Designing a nanobody against a Sciscionella nuclear transport factor 2 family protein

This site poses a problem of mixed chemistry. Its helices and loops present hydrophobic side chains alongside acidic and polar groups, and a binder has to cover the former while finding partners for any of the latter that it takes out of water. The target is a nuclear transport factor 2 family protein from Sciscionella, possibly a single domain of it, and the binder is a nanobody. All structures and outcomes here are computed by a structure prediction model, and none is measured in the laboratory.

Target sequence: MSNTPNAGQVLRNCVELLEQGQFTEAIERYYADDVVVEHAFGIADPSRWEGKRALLEHLANAGPSTAREFHVRNVVLYEGADPEVAIVEWDTEGVSAVGKPFKAANLLVARVRGGRIVHSRDYHDHLRLAAANDALPGLVEALS

Starting nanobody: EVQLVESGGGLVQAGGSLRLSCVASGITFKMYFMAWYRQPPGNERDWVATIYGENLRYADSVKGRFTVSRDNAKNTLYLQMNSLEPEDTATYYCWDFQLLIWGQGTLVTVSS

Folding the sequences together gives this model.
């Protein structure tokens, strides 16, 4: 029996902290110091963070910290043939900074080595988040 | 704990000019995708201008009078407002599309 948890176990443990609202601790405990995180649907620069410190700095200034309520719900984990890779999808549900309820679907594909996430490709719904904050017109105009 | 802080608002006569600033405090980051909105008294928040990379977009009501720009070295987004009219009276807010945060606003009052 291996003493090193596979990708599924690492992600499951990470997500348990996320469901408890412990986002900083999840990153500190389960992400590698030299992790690379990419936003696959990213609409701005940066949409790629290299290193745990850069990721933690981003988290402190985005997402959960900017909403009135922010919850991770409906988590589903998938494991495939490659034991280093797992996929998790979830909903973010909450209340935006301007008081609007929202629900947005998310997915990430992670590679795990040595019990820590070394690479993550994250898929977020930027359109719904802009709409929930009353900022959709500026996004639509920029992309038209 | 980044905050966007707008400043530069005030009372100005019709035909005058103001420059608004939006400063990001807390960390240095690239202001790639940001916008100005305004909320006239008793009304909804309206889009004013967007900067997206090198692309600039403006609402029809401000085109030719307002200019958005940024200085990433100072973490500052600007809105130069010329030929101001009473209908430009509003609280002006900046917004960052990546961080998903609003500033707290700066009031512009244009008197006739």
């Amino acid at each position: 029996m291996s003493n090193t948890p596979n990708a599924g176990q690492v992600l499951r443990n990470c997500v348990e902290l996320l469901e408890q609202g412990q986002f900083t601790e999840a990153i500190e405990r389960y992400y590698a110091d030299d992790v690379v995180v990419e936003h696959a649907f990213g609409i701005a620069d940066p949409s790629r963070w290299e290193g745990k410190r850069a990721l933690l700095e981003h988290l402190a200034n985005a997402g959960p910290s900017t909403a009135r309520e922010f919850h991770v719900r409906n988590v589903v984990l998938y494991e495939g043939a490659d034991p280093e890779v797992a996929i998790v999808e979830w909903d973010t549900e909450g209340v935006s900074a301007v008081g609007k309820p929202f629900k947005a679907a998310n997915l990430l594909v992670a590679r795990v080595r040595g019990g820590r996430i070394v690479h993550s490709r994250d898929y977020h719904d930027h359109l719904r988040l802009a709409a929930a904050n009353d900022a959709l017109p500026g996004l639509v105009e920029a992309l038209s | 704990e980044v905050q966007l802080v707008e400043s530069g608002g005030g009372l100005v006569q019709a035909g005058g000019s103001l420059r608004l600033s939006c400063v990001a405090s807390g960390i240095t980051f690239k202001m790639y995708f940001m916008a100005w909105y305004r909320q006239p008294p008793g009304n909804e928040r309206d889009w004013v201008a967007t900067i997206y990379g090198e692309n600039l977009r403006y609402a029809d009501s401000v085109k030719g009078r307002f200019t958005v720009s940024r200085d990433n070295a100072k973490n500052t987004l600007y809105l130069q407002m010329n030929s101001l009219e009473p209908e430009d009276t509003a609280t002006y807010y900046c917004w960052d599309f990546q961080l998903l945060i609003w500033g707290q606003g700066t009031l512009v009052t244009v008197s006739s």

Numbering runs sequentially along each chain and follows no antibody scheme. Substitutions are always in the nanobody, either in its binding loops (CDR1, CDR2 and CDR3) or in its framework. Each mutant is made from, and compared with, the template: the best design so far, initially the starting nanobody.

1. Problem: What follows from changing T to S at position 50 in CDR2, together with L to K at position 100 and I to V at position 101 in CDR3? Solution: The mutant is predicted to bind worse. S50 lacks the hydrogen bond that T50 makes to the backbone of target G138. K100 stays against target L129 and hydrogen-bonds to H126, but the backbone bond to target T66 disappears, and V101 loses touch with T66 as well. The new bond apparently fails to offset the losses, though no single substitution can be blamed.

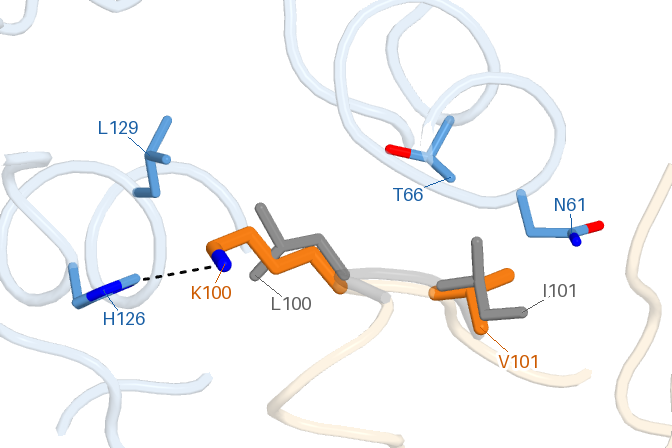
L to K at position 100 and I to V at position 101, with old side chains in gray, new ones in orange, and target N61, T66, H126 and L129 in blue. Throughout, dashed lines are the polar contacts of just the one model drawn; the text goes by what most predictions agree on, which may be fewer bonds.

2. Problem: How does Y to K at position 32, in CDR1, affect the design? Solution: Predicted affinity decreases. Y32 lies against A44 and D45 in a target loop. K32 forms a salt bridge with D45 but gives up that packing, and binder Q98 loses its hydrogen bond to the backbone of target P46. Binder K30 already pairs with D45, so another positive charge probably adds less than the ring provides.

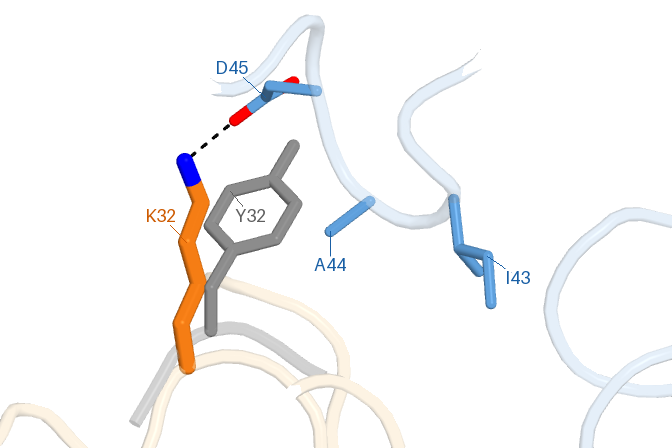
Y to K at position 32, with target I43, A44 and D45.

3. Problem: What is the effect of I to V at position 27, in CDR1? Solution: The substitution is predicted to be harmless, with no gain either. I27 touches E57 and N61 on a target helix, while the shorter valine reaches only E57. This contact with N61 seems dispensable, but the template keeps isoleucine.

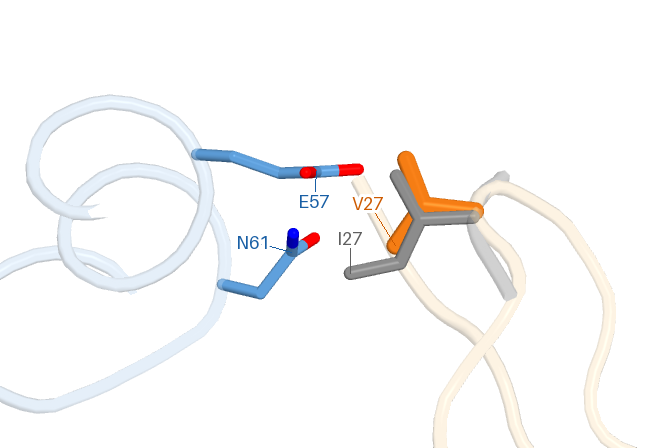
I to V at position 27, with target E57 and N61.

4. Problem: How does the design fare with R to I at position 57, in CDR2? Solution: This change is predicted to be harmful. R57 rests against target E141 and hydrogen-bonds to the backbone of E141 and S144, at the end of the target chain. I57 merely touches target A142, and binder T50 also loses its bond to target G138. The likely reason is that these backbone oxygens suit a long hydrogen-bond donor, which isoleucine cannot imitate.

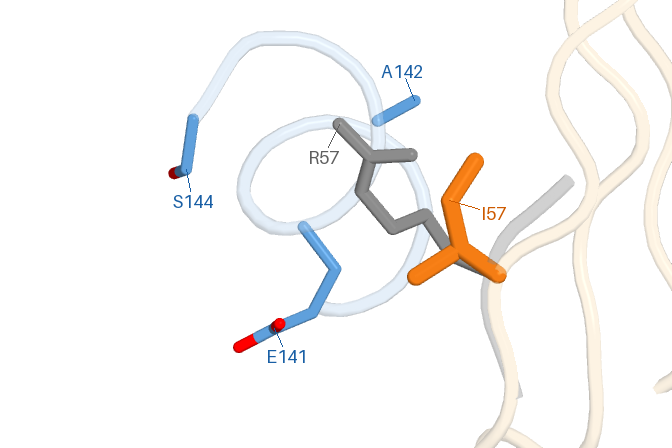
R to I at position 57, with target E141, A142 and S144.

5. Problem: What happens with F to K at position 33, in CDR1? Solution: The mutant is predicted to bind far worse. F33 sits among target I43, L139 and A142, a hydrophobic patch where a loop meets a helix. With lysine there, the model cannot place the nanobody with confidence, so the new contacts are unknown. Removing the ring and bringing a charge into nonpolar surroundings are both plausible costs.

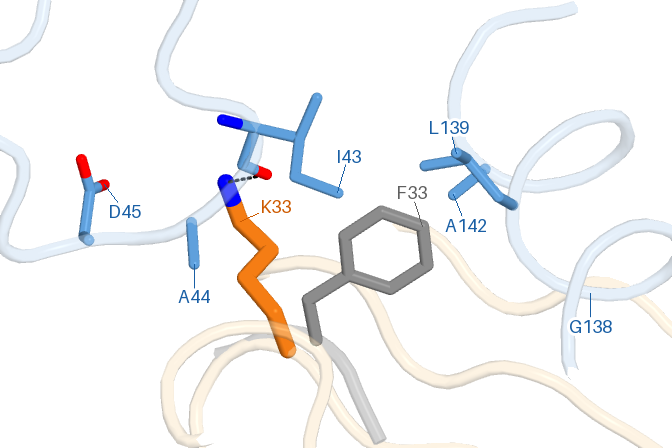
F to K at position 33, with target I43, A44, D45, G138, L139 and A142.

6. Problem: What does L to F at position 100, in CDR3, do? Solution: Predicted affinity increases, and this mutant becomes the template. L100 touches target L129, whereas F100 spreads across H126, L129 and A130 of the same helix. Binder L99 also gains contact with target A62 and a backbone hydrogen bond with G63. Fuller nonpolar coverage of the helix probably helps to outweigh the loss of the contacts with target T66 and of the bond from binder T50 to target G138.

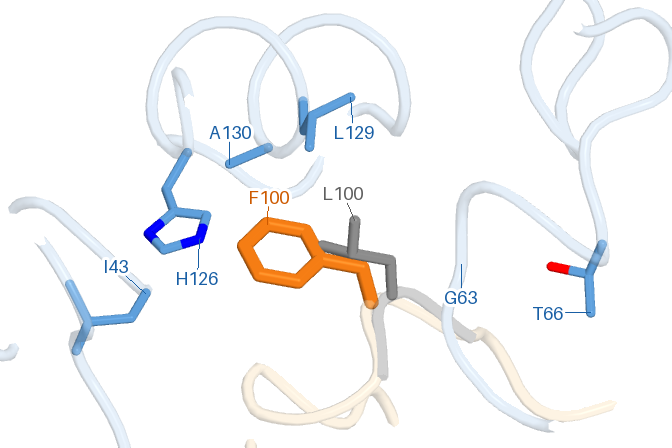
L to F at position 100, with target I43, G63, T66, H126, L129 and A130.

7. Problem: What results from F to V at position 97, in CDR3? Solution: Predicted affinity decreases sharply. F97 covers target I43, A135, G138 and L139, and the valine mutant yields no reliable model of the complex. Valine is hydrophobic too, so the position appears to need the size and flat face of a ring.

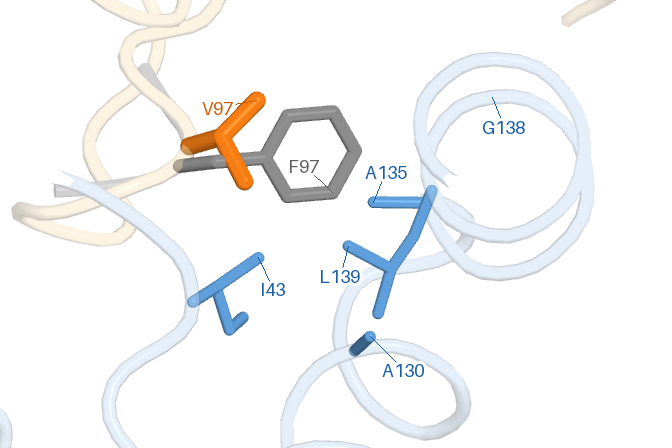
F to V at position 97, with target I43, A130, A135, G138 and L139.

8. Problem: What is the combined effect of F to I at position 33 in CDR1, with F to S at position 97 and L to Y at position 99 in CDR3? Solution: The combination is predicted to be very harmful. I33 keeps target A142 but loses I43 and L139. S97 abandons the phenylalanine's contacts for a hydrogen bond to the backbone of target A44. Y99 stays by target N61 and hydrogen-bonds to H58, but loses A62 and G63. Removing both rings from the hydrophobic patch is a likely cause, although the individual effects cannot be separated.

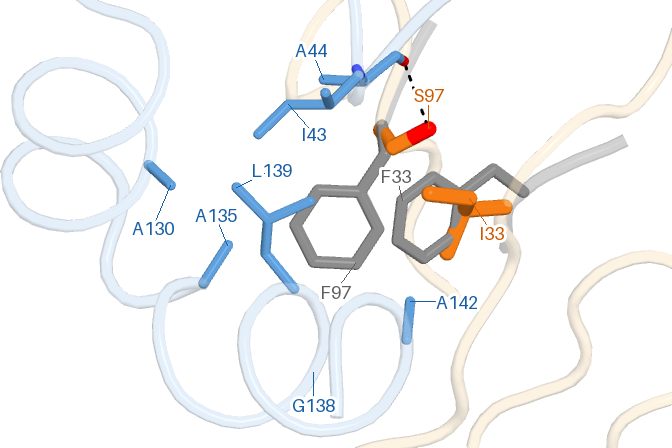
F to I at position 33 and F to S at position 97, with target I43, A44, A135, G138, L139 and A142.

9. Problem: How does Y to F at position 52, in CDR2, change the prediction? Solution: The mutant is predicted to bind worse. Both rings lie against target A142 and L143, so the local contacts do not explain the result. Elsewhere, binder L99 loses target A62 and G63, while binder F33 and I101 pick up target A44 and T66. The hydroxyl of Y52 bonds to the backbone of target I43 in the starting design, but that bond is not evident in the current template.

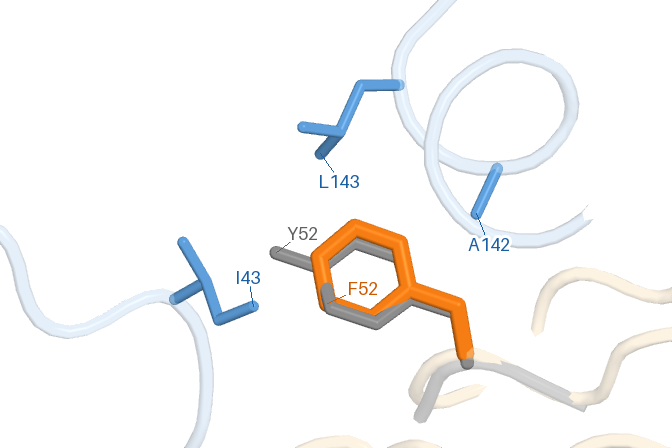
Y to F at position 52, with target I43, A142 and L143.

10. Problem: What follows from I to P at position 27 and F to G at position 33 in CDR1, plus F to S at position 97 in CDR3? Solution: A large decrease in affinity is predicted. The template's I27 touches target E57, and its F33 and F97 share target I43 and L139. The mutant's position on the target is too uncertain to read contacts from. Glycine and serine presumably leave the hydrophobic patch uncovered, and proline may distort CDR1, but their shares are unknown.

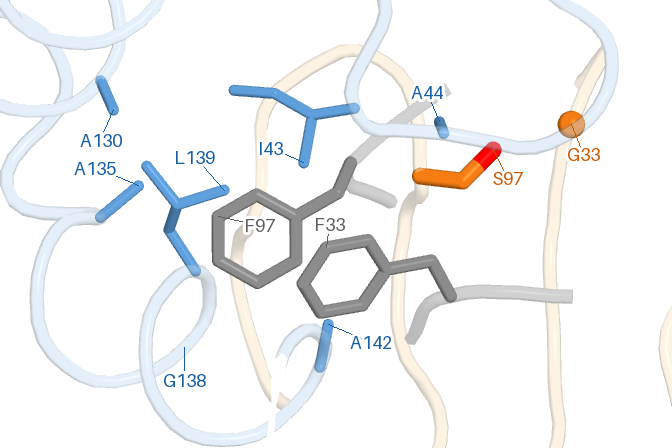
F to S at position 97 and F to G at position 33, with target I43, A44, A135, G138, L139 and A142.

11. Problem: What is the effect of Q to R at position 98, in CDR3? Solution: The substitution is predicted to be harmful. Both side chains lie against target A44 and P46, but the hydrogen bond moves from the backbone of P46 to that of D45, and no salt bridge forms. Binder Y32 loses target A44 and binder L99 loses target A62, with small gains elsewhere. The bulkier arginine may unsettle its neighbours.

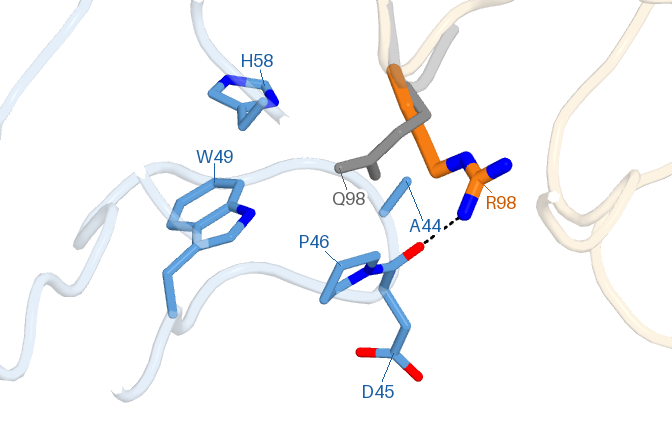
Q to R at position 98, with target A44, D45, P46, W49 and H58.

12. Problem: How does the design respond to F to Y at position 97, in CDR3? Solution: It is predicted to bind better, and Y97 enters the template. The ring no longer touches target I43 but still covers A135, G138 and L139, and the tyrosine adds hydrogen bonds to the backbone of A135 and L139. Binder F33 also gains target A44. Tyrosine seems to succeed by keeping the aromatic surface while offering a hydroxyl to nearby backbone groups.

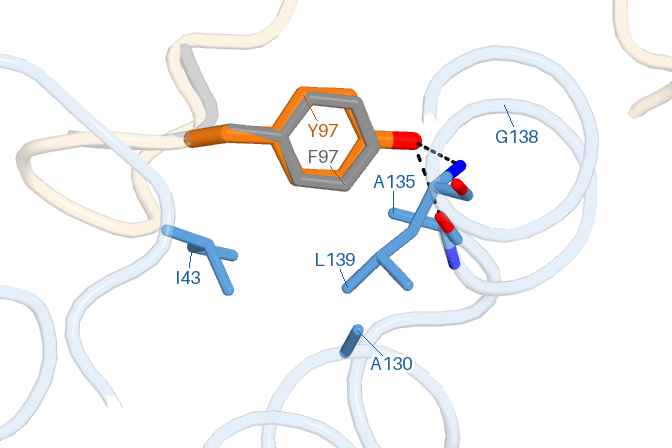
F to Y at position 97, with target I43, A130, A135, G138 and L139.

13. Problem: What does F to Y at position 29, in CDR1, do? Solution: Predicted affinity is about the same, so the template stands. Either ring rests on target P46, and the added hydroxyl finds no partner on the target. Binder K30 loses its salt bridge with target D45 and binder F33 loses target A44, which suggests that neither contact is decisive.

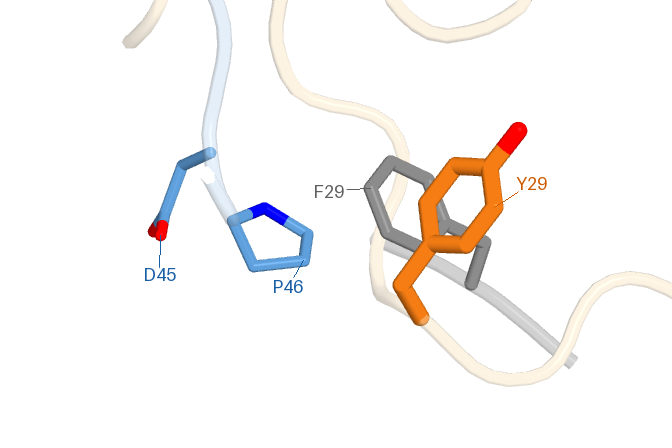
F to Y at position 29, with target D45 and P46.

14. Problem: What happens with F to E at position 29 in CDR1, together with Q to G at position 98 and I to R at position 101 in CDR3? Solution: The combination is predicted to be helpful, and all three substitutions join the template. E29 keeps the contact with target P46 and adds hydrogen bonds to W49 and H58. G98 gives up the glutamine's bond to P46 and only grazes the target. Where I101 makes glancing contacts, R101 lies against target T66 and hydrogen-bonds to S65 and the backbone of N61. Better polar pairing may explain the gain, but no one substitution can take the credit.

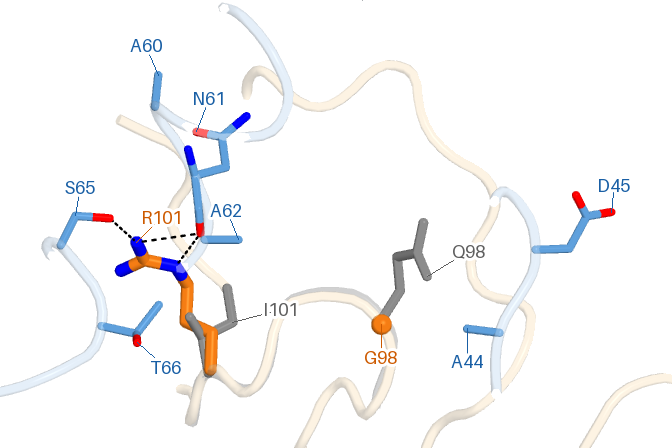
I to R at position 101 and Q to G at position 98, with target A44, D45, N61, S65 and T66.

15. Problem: What results from R to K at position 101, in CDR3? Solution: The exchange is predicted to be neutral, and the template keeps arginine. K101 retains the hydrogen bond to the backbone of target N61 but loses S65 and T66. Those extra contacts seem to count for little, and either long donor appears to serve.

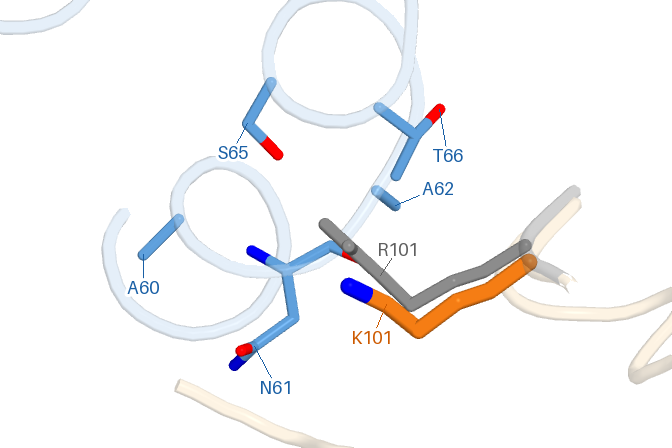
R to K at position 101, with target A60, N61, A62, S65 and T66.

16. Problem: How does the design fare with F to M at position 100, in CDR3? Solution: Predicted affinity is essentially unchanged, and F100 stays. Methionine loses the contact that the ring makes with target I43 in this template, but still spans H126, L129 and A130. Because leucine covers less of that helix and fares worse than phenylalanine, nonpolar reach probably matters more here than aromaticity.

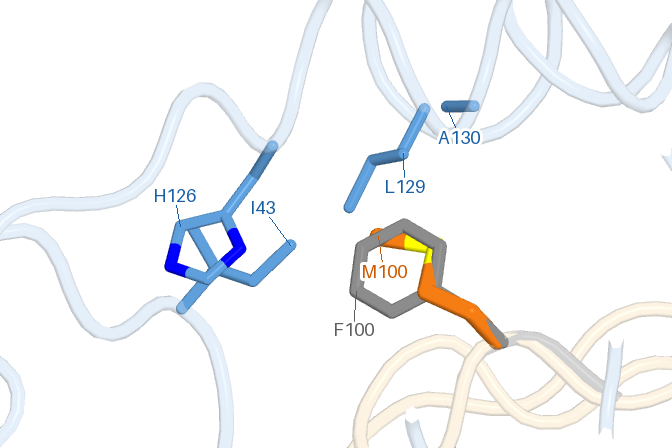
F to M at position 100, with target I43, H126, L129 and A130.

The best design overall is mutant 14, which differs from the start by E29, Y97, G98, F100 and R101. It is predicted to bind far better than the starting nanobody, and its interface is modelled with confidence.

Final nanobody: EVQLVESGGGLVQAGGSLRLSCVASGITEKMYFMAWYRQPPGNERDWVATIYGENLRYADSVKGRFTVSRDNAKNTLYLQMNSLEPEDTATYYCWDYGLFRWGQGTLVTVSS

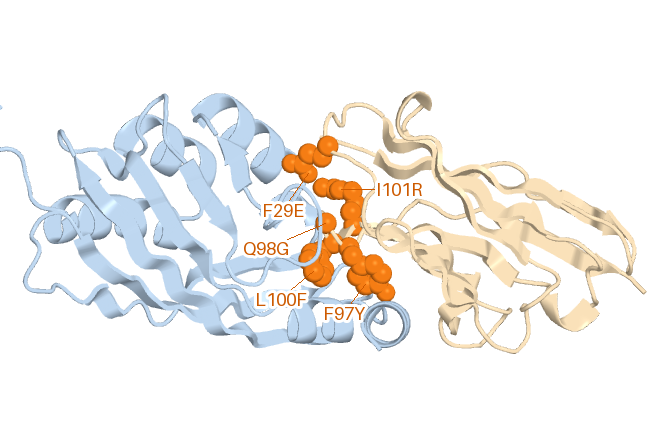
The whole final complex, with the target in pale blue, the binder in pale orange and the side chains that differ from the start as orange spheres.

The predictions favor a binder built around rings at positions 33 and 97, covering the patch formed by target I43, A135, G138, L139 and A142. Phenylalanine suits position 33, and tyrosine is preferred at 97, where it can also bond to the target backbone. Position 100 calls for a far-reaching nonpolar side chain, phenylalanine or methionine, across target H126, L129 and A130. Binder Y32, Y52 and R57 are each favored over the one alternative tried. Framework Y37, W47 and W102 also contact the target, but are untested.

Around this core, the predictions favor E29, G98 and R101 as a set, with lysine equally acceptable at 101 and valine tolerated at 27. They disfavor small or charged replacements for the central rings, lysine at 32, arginine at 98, and the loss of the hydrogen-bond donor at 57. On this target, new polar contacts tend to be predicted as helpful only when the hydrophobic patch stays covered.